# Mutating an antibody against a bacterial DUF2267 protein

The target is a bacterial DUF2267 domain-containing protein: MNFEKYVANGNLFLKELAEELGVPGDKDRAGRILRAVLHALRRRLTPEEFLDLLAQLPMCIKAIAVDGWRITESPDKSIKHVEDLIHAVMEEDRRTAARDLGNEQHAKEAIKAVIRVIKRHVSDGEIKDVEAELPKQLREFIEEA

The starting antibody Fv, numbered sequentially along each chain: VH: QVQLQESGPGLVKPSETLSLTCTVSGFSLSNSSLHWVRQAPGKGLEWLGVIALSIVTLYNTPFTSRLTISVDTSKNQFSLKLSSVTAADTAVYYCARAKSNSFSHWGQGTLVTVSS VL: EIVLTQSPDFQSVTPKEKVTITCRASQSVDKYLHWYQQKPDQSPKLLIKHASTPASGIPSRFSGSGSGTDFTLTINSLEAEDAATYYCQQSITFPYTFGQGTKLEIK

This is the structural model for those sequences.
């Protein structure tokens, strides 16, 4: 195990995300938004599919994604529409949601930015597997990002 | 080329700890979901638990106080320890890799007998 | 926890006949239901994943159907080598669970 390599790869991922979010250099904000989006996605996906998605991400990002996971609560099928996903993300970042995510439209764009960065690091096949678990509106939202 | 192979003692005394190792090849432990499943003689399959991405563990409810699943990435191995065994723990133990929500690859299984 | 109940527990069958095995879940598992074949003294082998998708290398006589709570494995034109125990398994959530098994024997 090489901690320096894991940290470096995690920092590169956060730097990429901060740039995608329009806040270059603000890795703390990028990290909070990333955590919130990953935690909202883990609620909606089957546990094994979420783990398959994480398998292709850097180790430090995997750790953020699984932290505090109540795995038996997944999948939460009440998350059906884009608005449900936005609400779930804001709930996962509730202490800082106003600062990090702003209003619903800004939160929507932040979630798209996270999805775009994830899509650049994960195979097309795995993205299709994630989409196959989602209802139409959410599947199209992932595709549009 | 994905392979899993169970190993460990075939006989364990009651009240002792059952210890098994699964040696893997053809994939990375840190990027995989790895499970233990057992089958008592003449009985069905019973899911014991999972270690995923080397950092997530979950045990089936009856085993939470007795079961430990762990990984040694340097040896490409993951392990099962089951404490305080009784005759009811006599079974064939399988390690398996999950992919796309199903067990795509299984070890060949190892029989563990709990007997005095 | 999600209980899977198979039917029948045992069936003696003539070669070339069609065989159906059912699996009923205690709550919806969506399409996350898989079928395994286990021959004597062998590890289980994945036959059908996600209710209806054959695993790689599985003979076309095996097919699966269903969603939600009711699932069927069908063997069209049984072969002698299909004598085995068949298990369903759900993966919608942990803990993963298996059906009790269905043993097929050749008459």
């Amino acid at each position: 195990m090489n901690f320096e390599k894991y940290v470096a790869n995690g920092n590169l991922f956060l730097k990429e995300l901060a740039e995608e979010l329009g806040v270059p250099g603000d890795k703390d904000r990028a990290g909070r938004i990333l955590r919130a989006v990953l935690h909202a996605l883990r609620r909606r996906l089957t546990p094994e599919e979420f783990l398959d998605l994480l398998a292709q991400l850097p180790m430090c990002i995997k750790a953020i994604a699984v932290d505090g996971w109540r795995i038996t609560e997944s999948p939460d099928k009440s998350i059906k529409h884009v608005e449900d996903l936005i609400h779930a993300v804001m709930e996962e970042d509730r202490r800082t949601a106003a600062r990090d995510l702003g209003n619903e439209q800004h939160a929507k764009e932040a979630i798209k930015a996270v999805i775009r960065v994830i899509k650049r690091h994960v195979s097309d096949g795995e993205i299709k597997d994630v989409e196959a678990e989602l209802p139409k509106q959410l599947r199209e939202f992932i595709e549009e990002a | 080329q994905v392979q899993l192979q169970e190993s460990g003692p075939g006989l364990v005394k009651p009240s002792e700890t059952l210890s098994l190792t699964c040696t893997v090849s053809g994939f990375s432990l840190s990027n995989s979901s790895l499970h233990w499943v057992r089958q008592a003689p003449g009985k069905g399959l019973e899911w014991l638990g999972v270690i995923a991405l080397s950092i997530v563990t979950l045990y089936n409810t009856p085993f939470t106080s007795r079961l430990t699943i762990s990984v040694d990435t340097s040896k490409n191995q993951f392990s099962l320890k089951l404490s305080s065994v009784t005759a009811a723990d006599t079974a064939v133990y399988y390690c398996a890799r999950a992919k796309s929500n199903s067990f795509s690859h299984w070890g060949q299984g190892t029989l563990v007998t709990v007997s005095s | 926890e999600i209980v899977l109940t198979q039917s029948p527990d045992f069936q003696s069958v003539t070669p070339k006949e069609k065989v159906t095995i059912t699996c009923r879940a205690s709550q919806s598992v969506d399409k996350y239901l898989h079928w395994y074949q286990q021959k004597p003294d062998q590890s289980p082998k994945l036959l059908i994943k996600h209710a209806s998708t054959p695993a790689s290398g599985i003979p076309s006589r095996f097919s699966g159907s269903g969603s939600g709570t009711d699932f069927t494995l069908t063997i069209n034109s049984l072969e002698a080598e299909d004598a085995a125990t068949y298990y369903c398994q759900q993966s919608i959530t942990f803990p993963y669970t298996f059906g009790q098994g269905t043993k097929l024997e050749i008459k």

All structures and outcomes here are computed predictions, and none has been confirmed by experiment.

## Design 1

Q: Heavy-chain I55, in CDR-H2, grazes target K62 and V66. What does I55->Y do?

A: It is predicted to weaken binding greatly. The complex cannot be modelled reliably, so the new contacts are unknown. An aromatic ring may be too bulky beside this target helix.

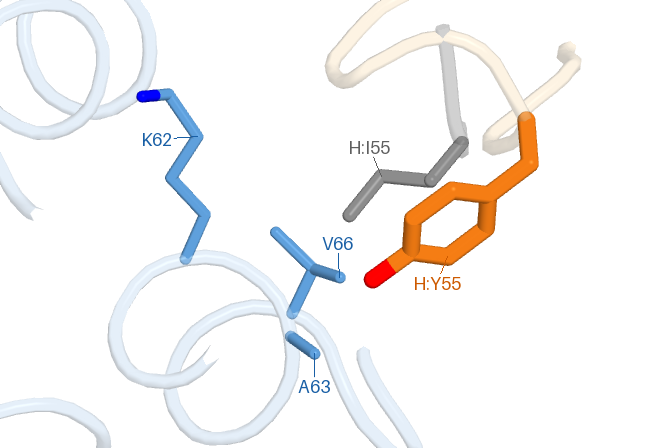
Heavy-chain I55->Y overlaid on the earlier pose, with the old side chain gray, the new one orange, and target K62, A63 and V66 blue. Throughout, dashed lines are the polar contacts of just the one model drawn; the text goes by what most predictions agree on, which may be fewer bonds.

## Design 2

Q: Heavy-chain L53, in CDR-H2, rests against target L51, L54, A55 and K62, while light-chain A55, in CDR-L2, makes no lasting contact. How does L53->N/A55->V fare?

A: The pair is predicted to weaken binding. Heavy-chain N53 hydrogen-bonds to the backbone of target L51 but leaves L54, and light-chain V55 stays out of contact. Lost nonpolar packing may matter in this setting, though this design cannot separate the mutations.

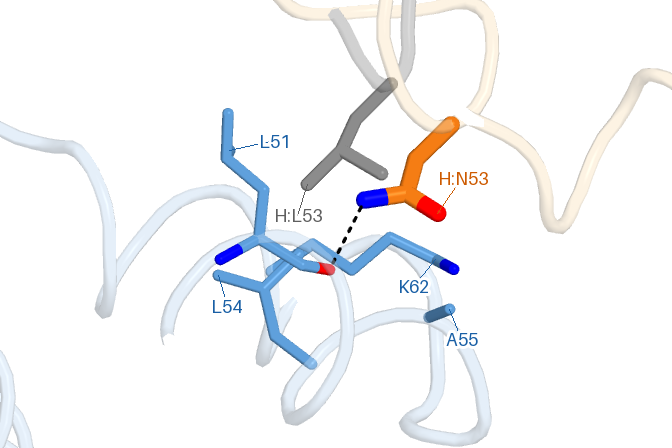
Heavy-chain L53->N beside target L51, L54, A55 and K62.

## Design 3

Q: Heavy-chain N101, in CDR-H3, hydrogen-bonds to target T46 and E133 and lies against E48. What follows from N101->Y?

A: Much weaker binding is predicted. No dependable binding mode emerges, perhaps because a ring cannot fit among these target residues.

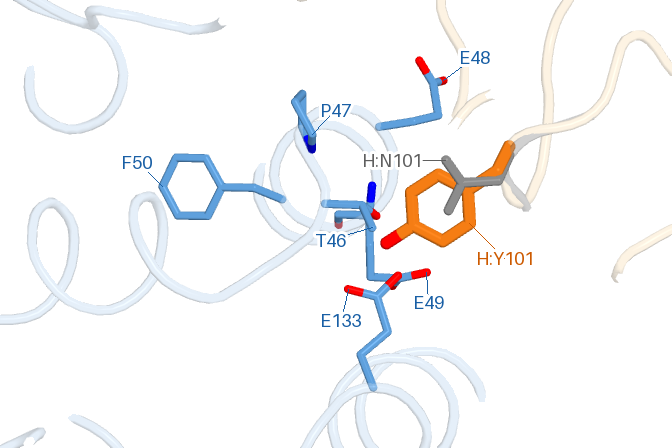
Heavy-chain N101->Y overlaid on the earlier pose near target T46, E48, E49 and E133.

## Design 4

Q: Heavy-chain A98, in CDR-H3, touches target E48. What happens with A98->R?

A: The mutation is predicted to weaken binding sharply, leaving the antibody's placement uncertain. Arginine can pair with glutamate, but it probably needs more room than alanine's position offers.

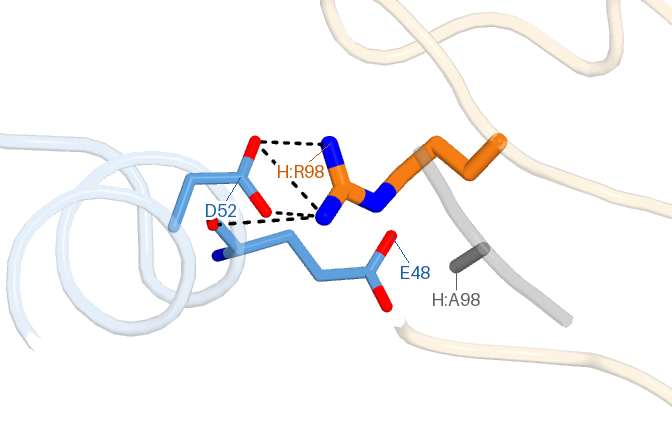
Heavy-chain A98->R with target E48 and D52.

## Design 5

Q: Light-chain Y32, in CDR-L1, lies against target T46 and E133. What is the effect of Y32->F?

A: It is predicted to strengthen binding, and this design becomes the current lead. Phenylalanine keeps the same partners, so the contacts do not explain the gain. Possibly the hydroxyl is costly to bury without a good hydrogen bond.

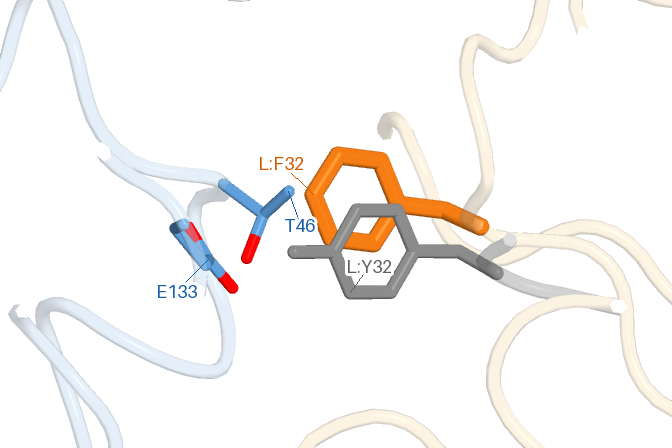
Light-chain Y32->F with target T46 and E133.

## Design 6

Q: Heavy-chain L53 still meets target L51, L54, A55 and K62. What does L53->N alone do to the current lead?

A: Here it is predicted to weaken binding greatly. Asparagine bonds to the backbone of target L51 and keeps A55, but loses L54 and K62. In this background, the polar bond apparently cannot repay the lost packing.

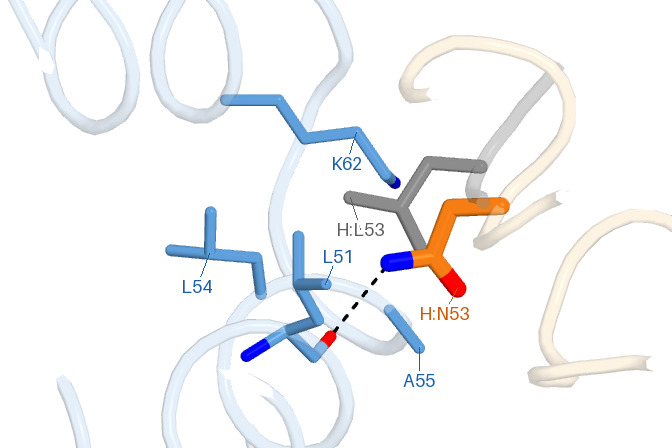
Heavy-chain L53->N among target L51, L54, A55 and K62.

## Design 7

Q: Light-chain F94, in CDR-L3, sits against target P47 and I71. How does F94->Y compare?

A: Binding is predicted to weaken. The ring keeps its partners, but light-chain T93 trades hydrogen bonds to the backbone of target T72 and E73 for bonding at S74, and heavy-chain I55 loses target M59. The added hydroxyl may shift how the antibody sits.

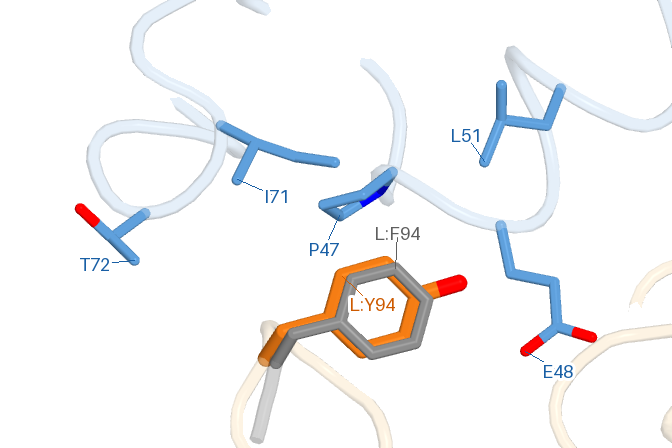
Light-chain F94->Y near target P47, E48, I71 and T72.

## Design 8

Q: Heavy-chain A52, in CDR-H2, contacts target L51. What comes of A52->Q?

A: A large loss of binding strength is predicted, with no trustworthy arrangement of the complex. A methyl group suits close contact with leucine, and the longer glutamine probably crowds it.

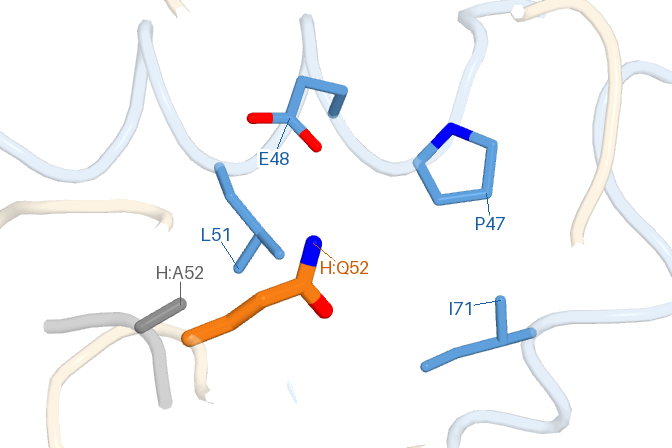
Heavy-chain A52->Q with target P47, E48, L51 and I71.

## Design 9

Q: With heavy-chain A52 still against target L51, what does A52->Y do?

A: This too is predicted to weaken binding severely, and the contacts cannot be assigned. Since both an amide and an aromatic ring fare badly, size is the likely obstacle.

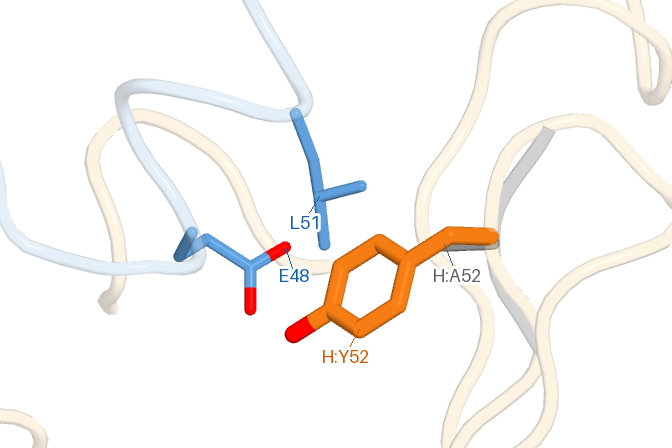
Heavy-chain A52->Y overlaid on the earlier pose beside target E48 and L51.

## Design 10

Q: Heavy-chain A98 touches target E48, and light-chain D30, in CDR-L1, forms a salt bridge with target K77. What about A98->L/D30->E?

A: Together they are predicted to weaken binding greatly, and the modelled complex is unreliable. Crowding at heavy-chain position 98 would agree with design 4, but the longer light-chain acid could also contribute.

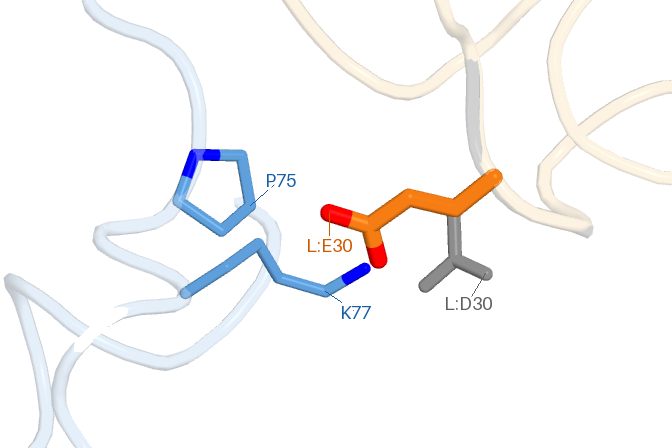
Light-chain D30->E overlaid on the earlier pose near target P75 and K77.

## Design 11

Q: Light-chain F32 contacts target T46 and E133, and light-chain F94 contacts target P47 and I71. How does F32->M/F94->Y fare?

A: The prediction is weaker binding. Both positions keep their partners, and the tyrosine adds a hydrogen bond to target E48. However, light-chain K31 and T93 lose bonds to the target backbone at A132 and T72, respectively. F94->Y is unfavorable alone, so methionine's share is unclear.

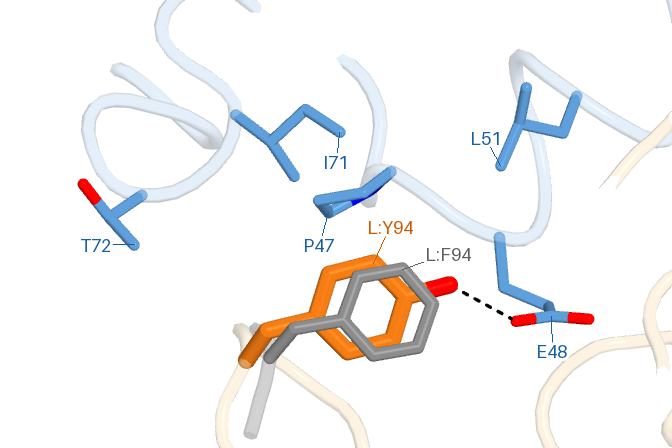
Light-chain F94->Y beside target P47, E48, L51 and I71.

## Design 12

Q: Heavy-chain H35, in CDR-H1, hydrogen-bonds to target E48, while light-chain F32 meets target T46 and E133. What results from H35->R/F32->H?

A: The pair is predicted to weaken binding drastically, and no credible placement is found. Arginine may be too long for the space at target E48, or histidine too polar to replace phenylalanine. Neither mutation is tested alone.

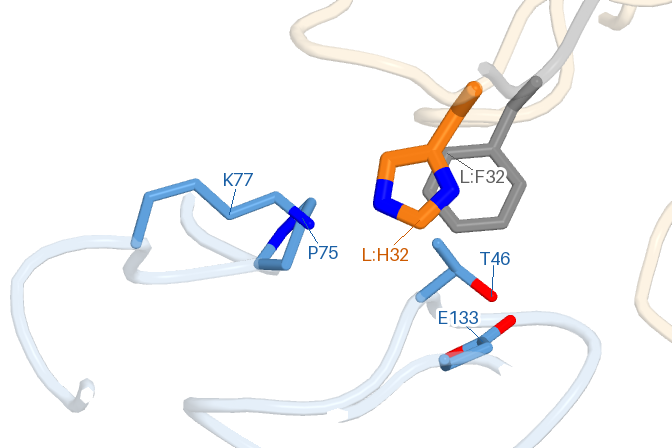
Light-chain F32->H with target T46, P75, K77 and E133.

## Design 13

Q: Heavy-chain N101 still bonds to target T46 and E133 and touches E48. What does N101->G do?

A: It is predicted to strengthen binding and joins light-chain Y32->F in the current lead. Glycine only brushes target E48, but heavy-chain S100 and N31 gain hydrogen bonds to target E49 and K62, respectively, and light-chain Y96 settles against target E48. Removing the side chain may let the surfaces approach, consistent with tyrosine's poor result here.

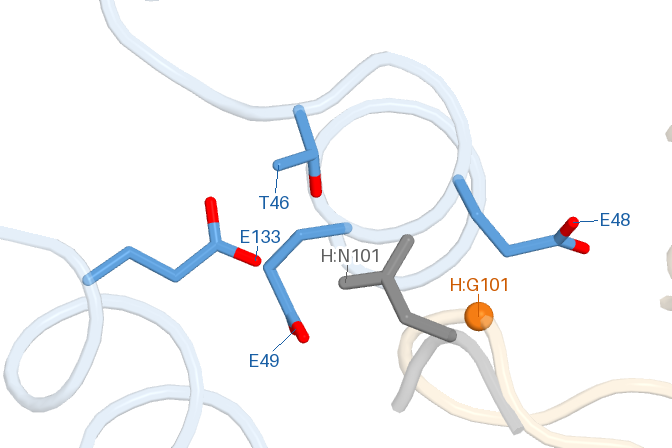
Heavy-chain N101->G near target T46, E48, E49 and E133.

## Design 14

Q: In this new lead, heavy-chain L53 contacts target L51, L54, A55 and K62. What is the effect of L53->N?

A: Predicted binding is essentially unchanged, and the current lead keeps leucine. Asparagine bonds to the backbone of target L51, retains A55 and K62, and loses L54. These contacts match design 2, so they do not explain the different outcome. Heavy-chain G101 may make the interface less dependent on this leucine.

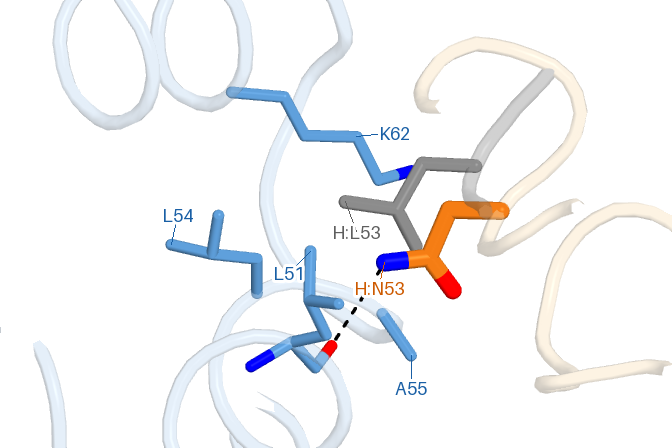
Heavy-chain L53->N facing target L51, L54, A55 and K62.

## Design 15

Q: Heavy-chain S33, in CDR-H1, hydrogen-bonds to target E48, and light-chain T93, in CDR-L3, bonds to the backbone of target T72 and E73. What follows from S33->N/T93->V?

A: The combination is predicted to strengthen binding, and both mutations enter the current lead. Asparagine lies against target E48 and bonds to both E48 and D52. Valine gives up the backbone bonds and rests on target S74, while heavy-chain N31 loses its bond to target K62. The amide's longer reach plausibly helps, but either mutation could drive the gain.

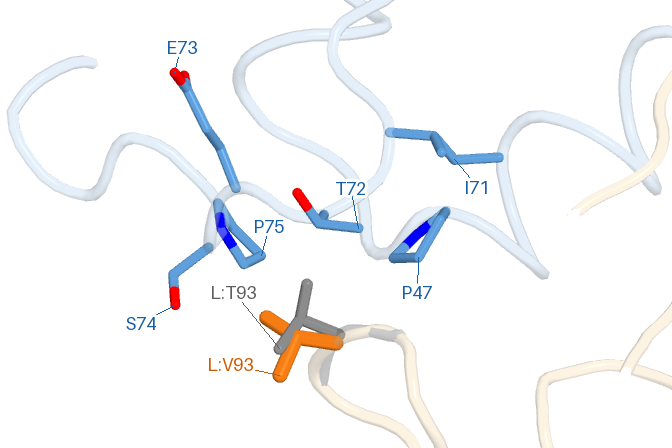
Light-chain T93->V alongside target T72, E73, S74 and P75.

## Design 16

Q: Heavy-chain N33 bonds to target E48 and D52, and light-chain Y96, in CDR-L3, touches and hydrogen-bonds to target E48. How does N33->V/Y96->W compare?

A: It is predicted to weaken binding, so the current lead stands. Valine merely skims target E48, L51 and D52, and tryptophan touches E48 without a hydrogen bond. Heavy-chain H35 also loses its bond to that glutamate. New bonds to it from the backbone of heavy-chain S100 and G101 apparently cannot replace the side-chain donors.

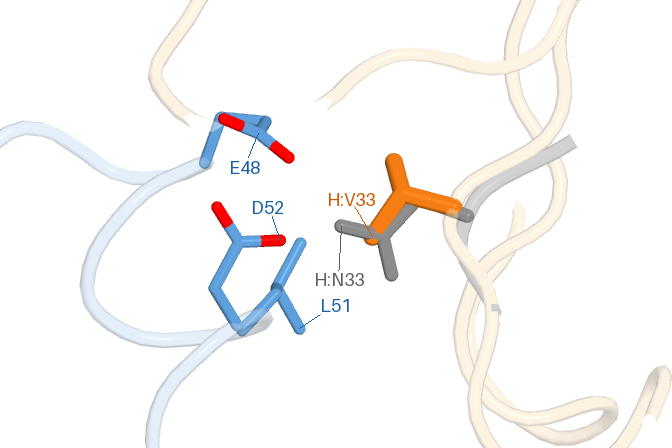
Heavy-chain N33->V with target E48, L51 and D52.

## What this target wants

Design 15 is the best overall and is predicted to bind far more strongly than the start. It carries heavy-chain S33->N/N101->G and light-chain Y32->F/T93->V.

Final sequence: VH: QVQLQESGPGLVKPSETLSLTCTVSGFSLSNSNLHWVRQAPGKGLEWLGVIALSIVTLYNTPFTSRLTISVDTSKNQFSLKLSSVTAADTAVYYCARAKSGSFSHWGQGTLVTVSS VL: EIVLTQSPDFQSVTPKEKVTITCRASQSVDKFLHWYQQKPDQSPKLLIKHASTPASGIPSRFSGSGSGTDFTLTINSLEAEDAATYYCQQSIVFPYTFGQGTKLEIK

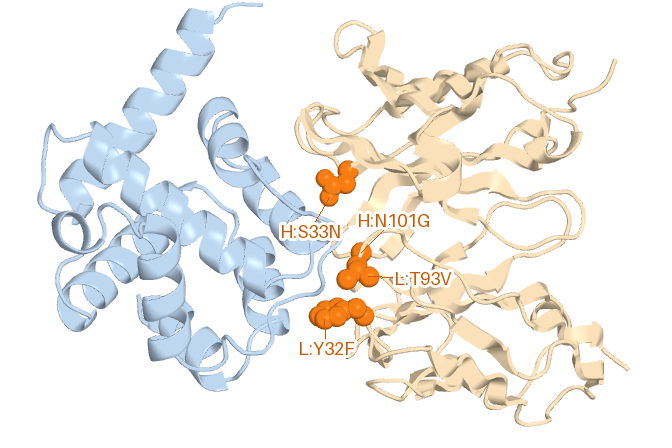
The final complex, with the target pale blue, the binder pale orange and side chains that differ from the start as orange spheres.

The predictions favor hydrogen-bond donors around the target's acidic E48, E49 and D52, supplied by heavy-chain N33, H35 and S100 and light-chain Y96. Nearby, they favor very small residues: alanine at heavy-chain 52 and 98, and glycine at 101.

Nonpolar side chains carry much of the remaining interface. Heavy-chain L53, I55, V56 and L58 cover target L51, L54, M59, V66 and I71, although the leucine at 53 matters more in some backgrounds than others. Light-chain I92 and V93 meet target P75 and S74, and phenylalanine is preferred to tyrosine at light-chain 32 and 94. Salt bridges link light-chain D30 to target K77 and heavy-chain K99 to target E126.

The predictions argue against enlarging heavy-chain 52, 98 or 101, placing tyrosine at heavy-chain 55, or removing the donors at heavy-chain 33 and light-chain 96 together.